Substitutions in a minibinder against a plasmid maintenance system killer protein

The starting design is a 90-residue minibinder with four helices. It rests mainly its first and fourth helices against a largely helical face of its target, a bacterial plasmid maintenance system killer protein.

Target sequence: MDGREREKKFPPDILPTTHRKLVMLDAVSSLKSLRVTPGNRLEKLSGNRNGQHSIRINDQYRICFIWDNGNAYDVEIAVYHQTGEIP

Starting design: MSRKEKILEIVKAFLLNRIERMIEIAEEKGEKRAVEVLRRIYELVEKSKYKANDEERAEKLMKAQVRAFFKDPEEAEEAIRRIRRILERQ

The two are predicted to dock like this:
């Protein structure tokens, strides 16, 4: 059993998937590499998040970020609504 | 967490990401038995703790996993460089 303290405020059941996806996000040098895994559901966002991208954690959560010159910036976890909007 | 343990967590992350890709491909093809097997493998790997005799062996394992993940060898090598920089900052 993992006895480590949680480092984030999100539900603990998403932490392993989030870690795995953040490892990928830190390692890749192009959005194309994120896109080749269809389960990432890579999206370019609009509206109040115009200029951001997201990749899927599960049905309820996504990792949002700005992609610039081969790097991810302003990385955060956000709730994904069924309408496809991220507040 | 030791440097070796951090490297082994990265190995596990890359392996799990590859299994997820395989599951999604199998789902798109309607291969239900393959999906069931792959999901069980995913669960077993997720619960596992990888071991290596020393840091050098762990790093060899990490490089192999990264190289297997990326189709473009140049992107794999860049990813290895990025991972090393992250580990040095820790």
């Amino acid at each position: 059993m993992d006895g480590r303290e949680r480092e984030k405020k999100f539900p603990p059941d998403i932490l392993p998937t989030t870690h795995r996806k953040l490892v990928m996000l830190d390692a890749v040098s192009s959005l194309k590499s994120l896109r080749v895994t269809p389960g990432n559901r890579l999206e370019k966002l609009s509206g109040n998040r115009n200029g951001q991208h997201s990749i899927r954690i599960n049905d309820q959560y996504r990792i949002c970020f700005i992609w610039d010159n081969g790097n991810a910036y302003d990385v955060e976890i956000a709730v994904y609504h069924q309408t496809g909007e991220i507040p | 967490m030791s440097r070796k343990e951090k490297i082994l967590e990265i190995v596990k992350a890359f392996l799990l990401n590859r299994i997820e890709r395989m599951i999604e491909i199998a789902e798109e093809k309607g291969e239900k038995r393959a999906v069931e097997v792959l999901r069980r493998i995913y669960e077993l790997v997720e619960k596992s703790k990888y071991k290596a005799n020393d840091e050098e062996r762990a790093e060899k394992l990490m490089k192999a996993q990264v190289r297997a993940f990326f189709k473009d060898p140049e992107e794999a090598e860049e990813a290895i460089r990025r991972i090393r920089r992250i580990l040095e900052r820790q």

The structures and effects described here are unverified predictions, computed rather than measured.

On the binder's first helix, I10, A13, F14, L16 and N17 together cover target R20, V23, M24 and A27, while binder E20 pairs with target R20 and K21. On the fourth helix, A79 and I83 meet target A27, and binder R82 reaches into the target's loops. Each round alters the parent sequence, meaning the best design so far, and substituted positions are always the binder's.

1. Might the variant with E to L at position 75 be expected to bind the target more poorly? Yes, poorer binding is expected. In the parent, E75 on the fourth helix hydrogen-bonds to target S33. Leucine's side chain cannot make that bond, which may be why the variant has no reliable placement on the target.

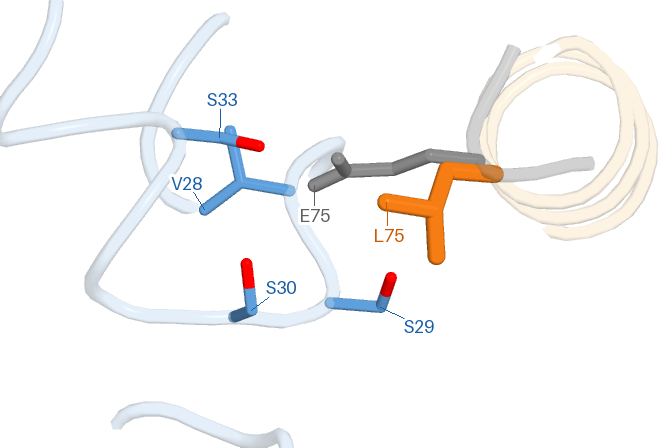
E to L at position 75, overlaid on the parent's pose near target S29, S30 and S33, with the old side chain gray, the new one orange and target residues blue. Here and below, any dashes link polar atoms that lie close in one sampled model; a bond that most other predictions lack is treated as absent in the text.

2. Good or bad for binding: F to E at position 14? Bad, by prediction. F14 on the first helix lies against target V23, M24 and A27, whereas the variant's binding position is uncertain. A charged carboxylate is probably a poor match for that nonpolar patch.

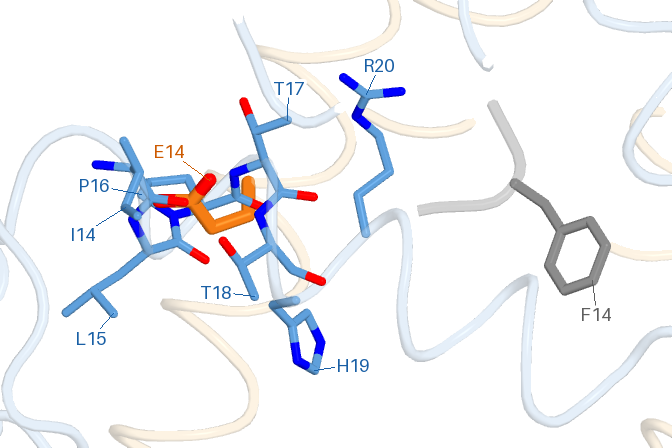
F to E at position 14, overlaid on the parent's pose, with target P16, T17, H19 and R20.

3. Do I to V at position 10, A to L at position 79 and R to H at position 82 make this a weaker binder? Yes, it is predicted to be weaker. In the parent, I10 touches target V23, binder A79 touches target A27, and binder R82 hydrogen-bonds to target N71 and the backbone of target V28 and G70. No dependable complex emerges for the variant. Histidine may be too short to replace arginine's bonds, but the three effects cannot be separated.

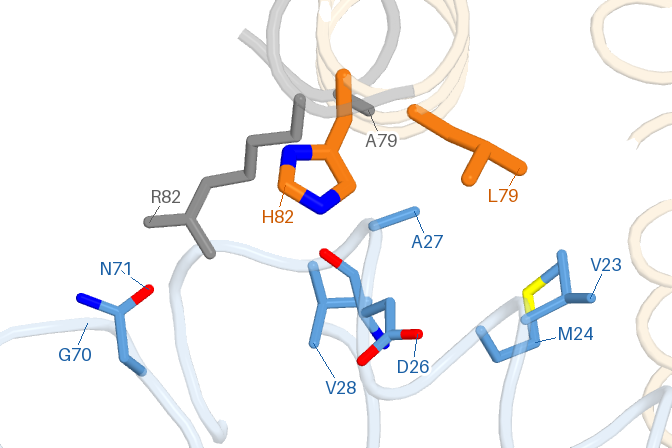
R to H at position 82 and A to L at position 79, overlaid on the parent's pose near target A27, V28, G70 and N71.

4. Would E to Y at position 20, E to D at position 75 and A to Y at position 79 give a stronger or a weaker candidate? Weaker, the prediction suggests. The substitutions remove the glutamate that pairs with target R20 and K21, shorten the one that reaches target S33, and put a large ring where alanine meets target A27. Lost charge pairing or crowding could explain why the variant finds no clear fit.

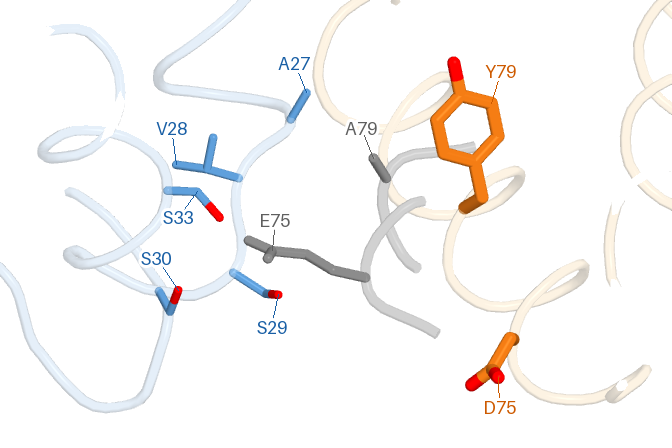
E to D at position 75 and A to Y at position 79, overlaid on the parent's pose near target A27, V28 and S33.

5. Imagine a binder that differs from the parent sequence only by L to D at position 16, E to L at position 24 and E to S at position 75. How would its affinity compare? Its computed affinity is lower. In the parent, L16 leans on target R20, while binder E24 and E75 hydrogen-bond to the target's G39 backbone and S33, respectively. The variant cannot be placed with confidence, and disturbing any of these contacts might be responsible.

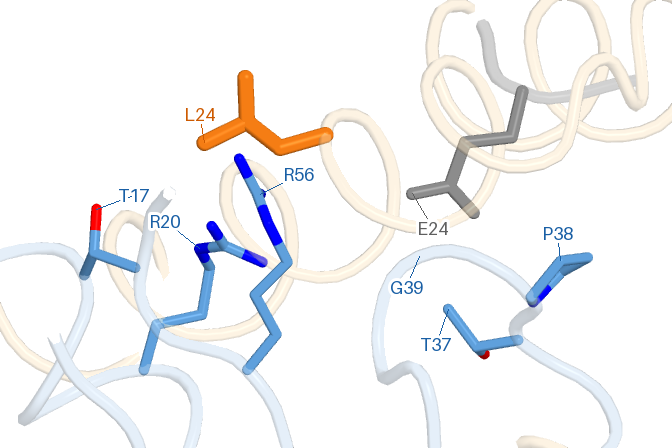
E to L at position 24, overlaid on the parent's pose near target T37, P38 and G39.

6. Does the variant with E to F at position 20, E to R at position 46 and E to D at position 75 retain less affinity than the parent sequence? Yes, it is expected to retain less. Phenylalanine cannot form salt bridges with target R20 and K21, and aspartate may fall short of target S33. Binder E46, on the second helix, only grazes target P16, but reversing its charge may be unwelcome near a basic surface. These are inferences, as the variant's pose is unresolved.

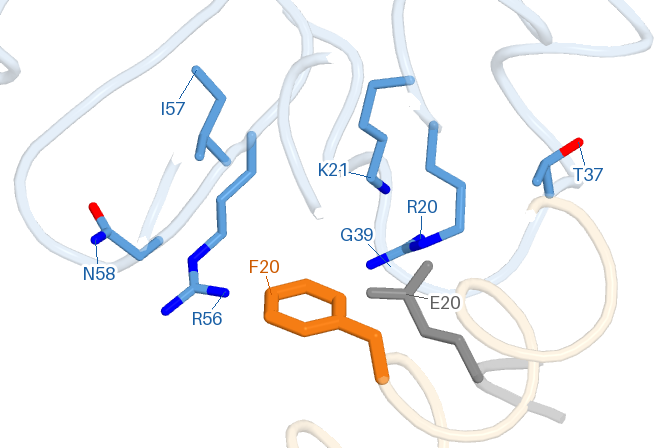
E to F at position 20, with target R20, K21, G39 and R56.

7. Might F to M at position 14 be expected to make binding poorer? Yes, poorer binding is expected. Methionine is nonpolar, like the patch of target V23, M24 and A27 that the parent's ring covers, yet no trustworthy pose results. Since glutamate also fares worse here, the starting design may depend on the ring's shape and rigidity as well as its hydrophobicity.

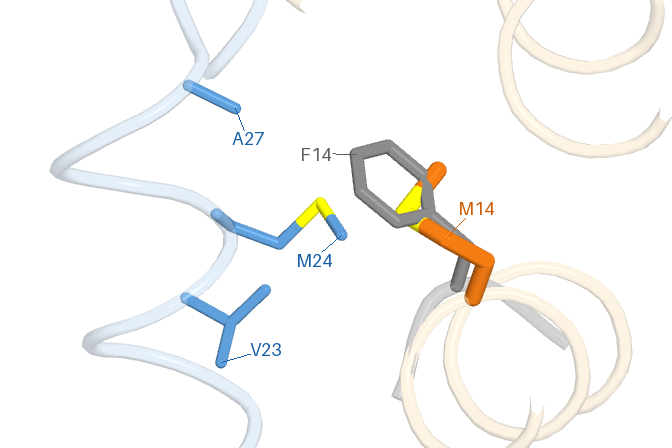
F to M at position 14, overlaid on the parent's pose beside target V23, M24 and A27.

8. Good or bad for binding: N to F at position 17, Y to F at position 42 and A to V at position 79? Good, by prediction, and all three enter the parent sequence. Position 17, on the first helix, gives up hydrogen bonds to target R20 and lays a ring across target R20, K21 and M24, whose long carbon chains plausibly suit it. Binder F42 still touches target R20 without its hydrogen bond, and binder V79 reaches target V28 as well as A27. Elsewhere, binder R21 gains contact with target P38, while binder F14 leaves target V23 and A27. This round alone cannot apportion the credit.

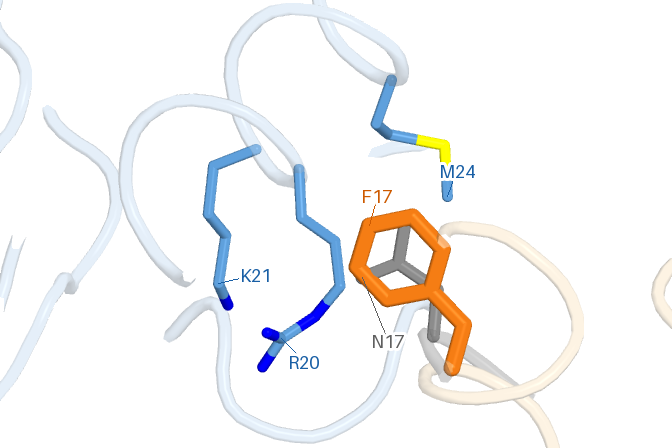
N to F at position 17, with target R20, K21 and M24.

9. Do E to Y at position 20, R to M at position 21 and R to W at position 82 make this a weaker binder? Yes, it is predicted to be far weaker. The parent's R82 now hydrogen-bonds to target N71 and the backbone of target D26, A27, V28 and G70, a network tryptophan is unlikely to reproduce. Binder E20 pairs with target R20, and binder R21 rests on target P38. With all three replaced, no convincing complex forms.

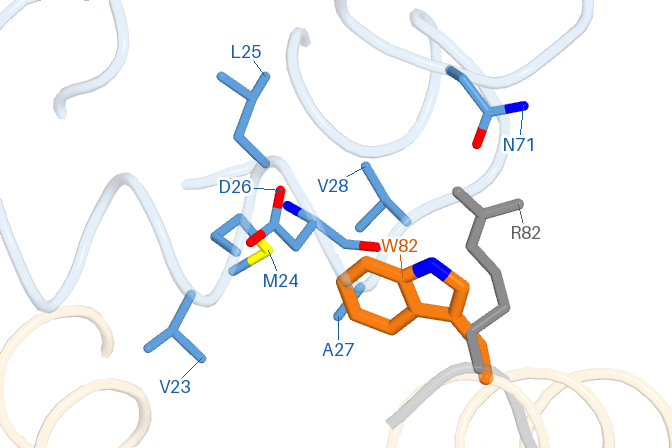
R to W at position 82, overlaid on the parent's pose near target D26, A27, V28 and N71.

10. Would F to M at position 17, E to Y at position 20 and E to H at position 24 give a stronger or a weaker candidate? Much weaker, it seems from the prediction. The first helix loses its ring over target R20, K21 and M24, its salt bridge to target R20, and the glutamate touching target P38. The variant has no well-defined pose, perhaps because packing and charge pairing suffer together.

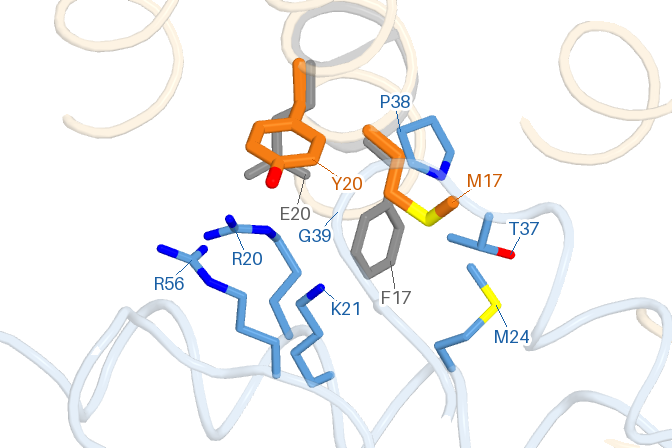
F to M at position 17 and E to Y at position 20, overlaid on the parent's pose near target R20, K21, M24 and R56.

11. Imagine changing the parent sequence only by F to N at position 17. How would affinity compare? Modelled affinity is far lower. Asparagine hydrogen-bonds to target R20 in the starting design, but restoring it here leaves the binder without a reliable placement. This single substitution shows that the parent depends on F17, probably for its broad nonpolar contact with target R20, K21 and M24.

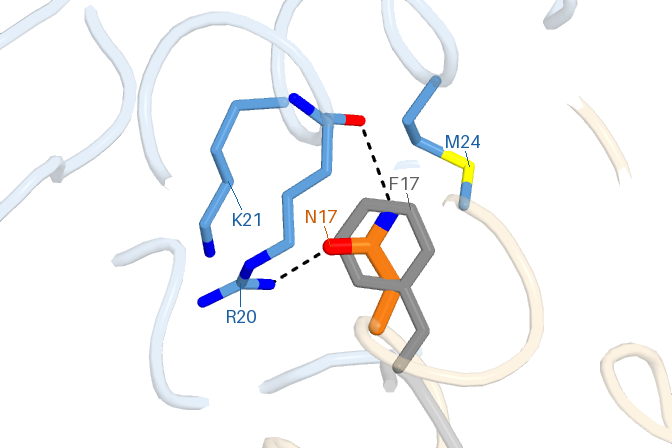
F to N at position 17, with target R20, K21 and M24.

12. Does the variant with R to D at position 21 retain less affinity than the parent sequence? No, it is predicted to hold far more, and it becomes the parent. Aspartate keeps the first helix's contact with target P38 and adds a hydrogen bond to the backbone of target G39. Neighboring binder E20 trades its salt bridge with target R20 for bridges with target K21 and R56, and also touches target G39. A short acid probably suits this basic region better than arginine does, enough to outweigh lost contacts between binder F42 and target R20 and between binder I83 and target A27.

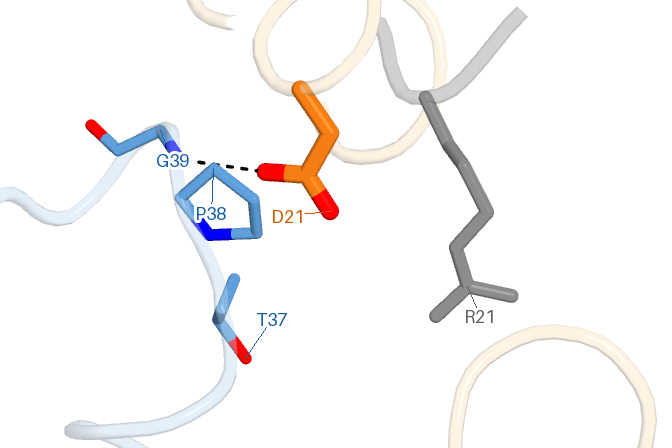
R to D at position 21, with target T37, P38 and G39.

13. Might the variant with A to F at position 13, F to N at position 17 and N to L at position 53 be expected to bind more poorly? Yes, much poorer binding is expected. The binder shifts, and positions 13 and 17, which both touch target R20 in the parent, lose steady contact with the target. Loop position 53, previously unengaged, now meets target I66, D68 and Y73, while salt bridges to target R20 and R56 disappear. Given round 11, losing F17 is a likely contributor.

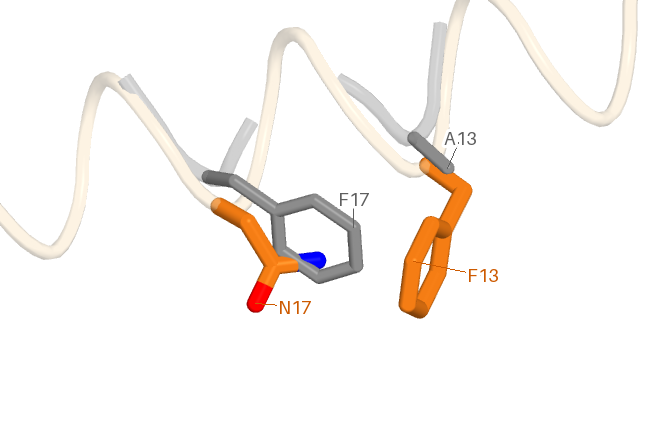
F to N at position 17 and A to F at position 13, with the parent overlaid on the new pose and no target residue near enough to draw.

14. Good or bad for binding: V to A at position 79? Neither; predicted binding is about the same, and the parent keeps valine. Alanine still touches target A27 but no longer reaches target V28. Other fourth-helix contacts rearrange: binder I83 takes over from I86 against target A27, and binder E75 leaves target S33 and hydrogen-bonds to target S30. The gains and losses appear to cancel.

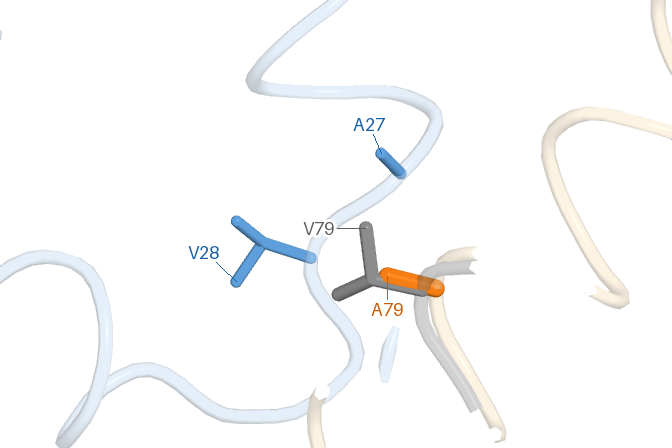
V to A at position 79, with target A27 and V28.

15. Does A to L at position 13 make this a weaker binder? Yes, it is modelled as weaker. Leucine keeps this first-helix position against target R20 and adds target V23, and binder F42 regains contact with target R20. However, binder E20 loses its salt bridge to target R56. The larger side chain may nudge the helix enough that the extra packing costs a more valuable interaction.

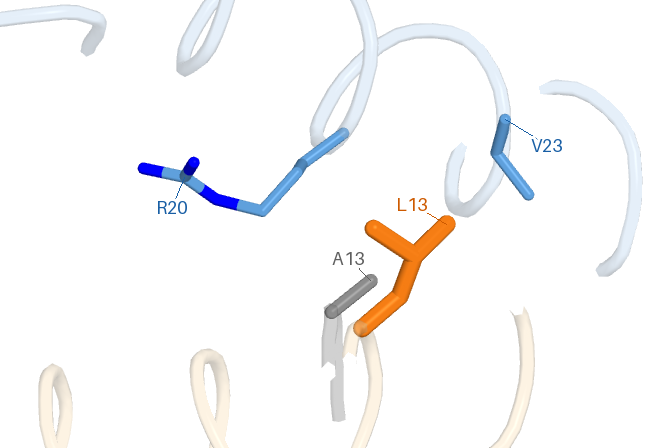
A to L at position 13, with target R20 and V23.

16. Would Q to A at position 65, F to V at position 69 and V to A at position 79 give a stronger or a weaker candidate? Stronger, the prediction suggests, and all three are carried forward. On the third helix, position 65 has no steady target contact before or after, and V69 only brushes target M24 and T37, where phenylalanine packs in the parent. Binder F70 now reaches target M24, possibly using the vacated room. Position 79 gives up target V28, and binder I83 returns to target A27. Because the substitution at 79 is neutral alone, the gain probably involves 65 or 69, though neither is tested separately.

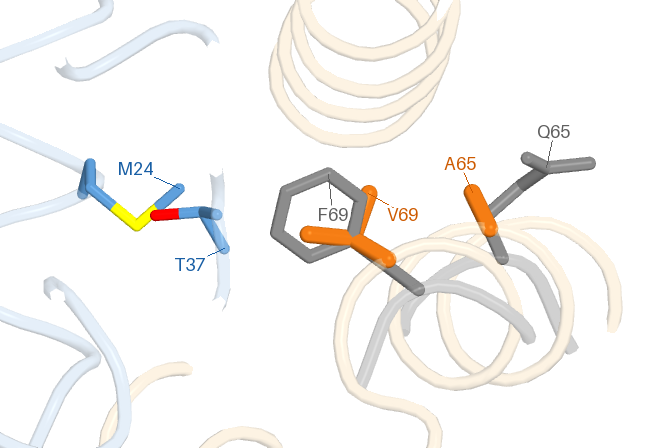
F to V at position 69 and Q to A at position 65, with target M24 and T37.

17. Imagine a binder that differs from the parent sequence only by E to T at position 20, E to W at position 46 and R to Y at position 82. How would its affinity compare? It is expected to be far lower. In the parent, E20 pairs with target K21 and R56, binder E46 pairs with target R20, and binder R82 hydrogen-bonds to target D26, V28, G70 and N71. The variant has no credible pose, plausibly because uncharged replacements disrupt three polar anchors at once.

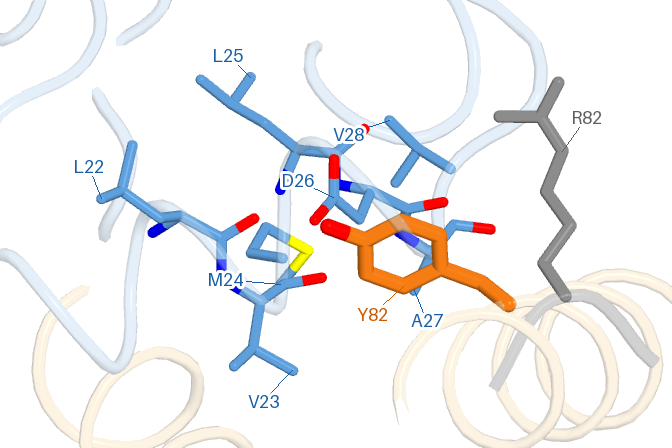
R to Y at position 82, overlaid on the parent's pose near target D26, A27 and V28.

The best design overall is the variant from round 16, with a confidently modelled interface and far better predicted binding than the start. It carries N to F at position 17, R to D at position 21, Y to F at position 42, Q to A at position 65 and F to V at position 69.

Final design: MSRKEKILEIVKAFLLFRIEDMIEIAEEKGEKRAVEVLRRIFELVEKSKYKANDEERAEKLMKAAVRAVFKDPEEAEEAIRRIRRILERQ

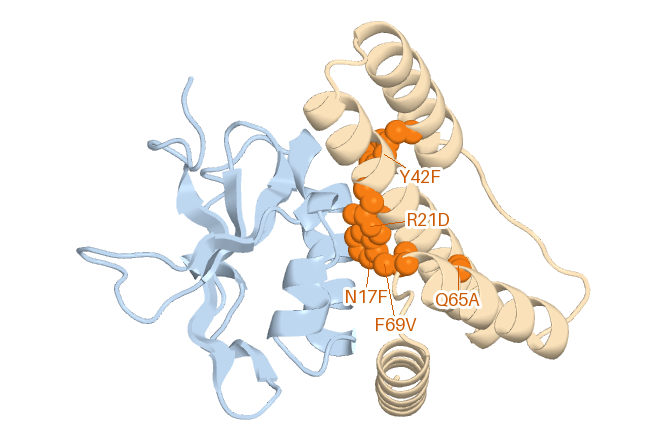
The whole final complex, with the target pale blue, the binder pale orange and side chains that differ from the start as orange spheres.

Against this target, the predictions most clearly favor phenylalanine at binder position 17, lying across target R20, K21 and M24, and aspartate at position 21, bonding to the backbone of target G39. They also favor acids facing the target's basic residues: binder E20 with target K21 and R56, binder E46 with target R20, and binder E24 and E27 with target R41. Arginine at position 82 ties the fourth helix to the target's backbone and N71. The case for those four acids and the arginine is less direct, since none is substituted alone.

For packing, the predictions favor a small residue at position 13, alanine or valine at 79, and, more tentatively, a modest side chain at 69 beside binder F70, which covers target M24, V28, S33 and T37. They disfavor asparagine in place of F17, arginine at 21, leucine at 13, and combinations that trade the charged anchors for aromatic rings. In the starting design, they also disfavor glutamate or methionine in place of F14, and leucine in place of E75.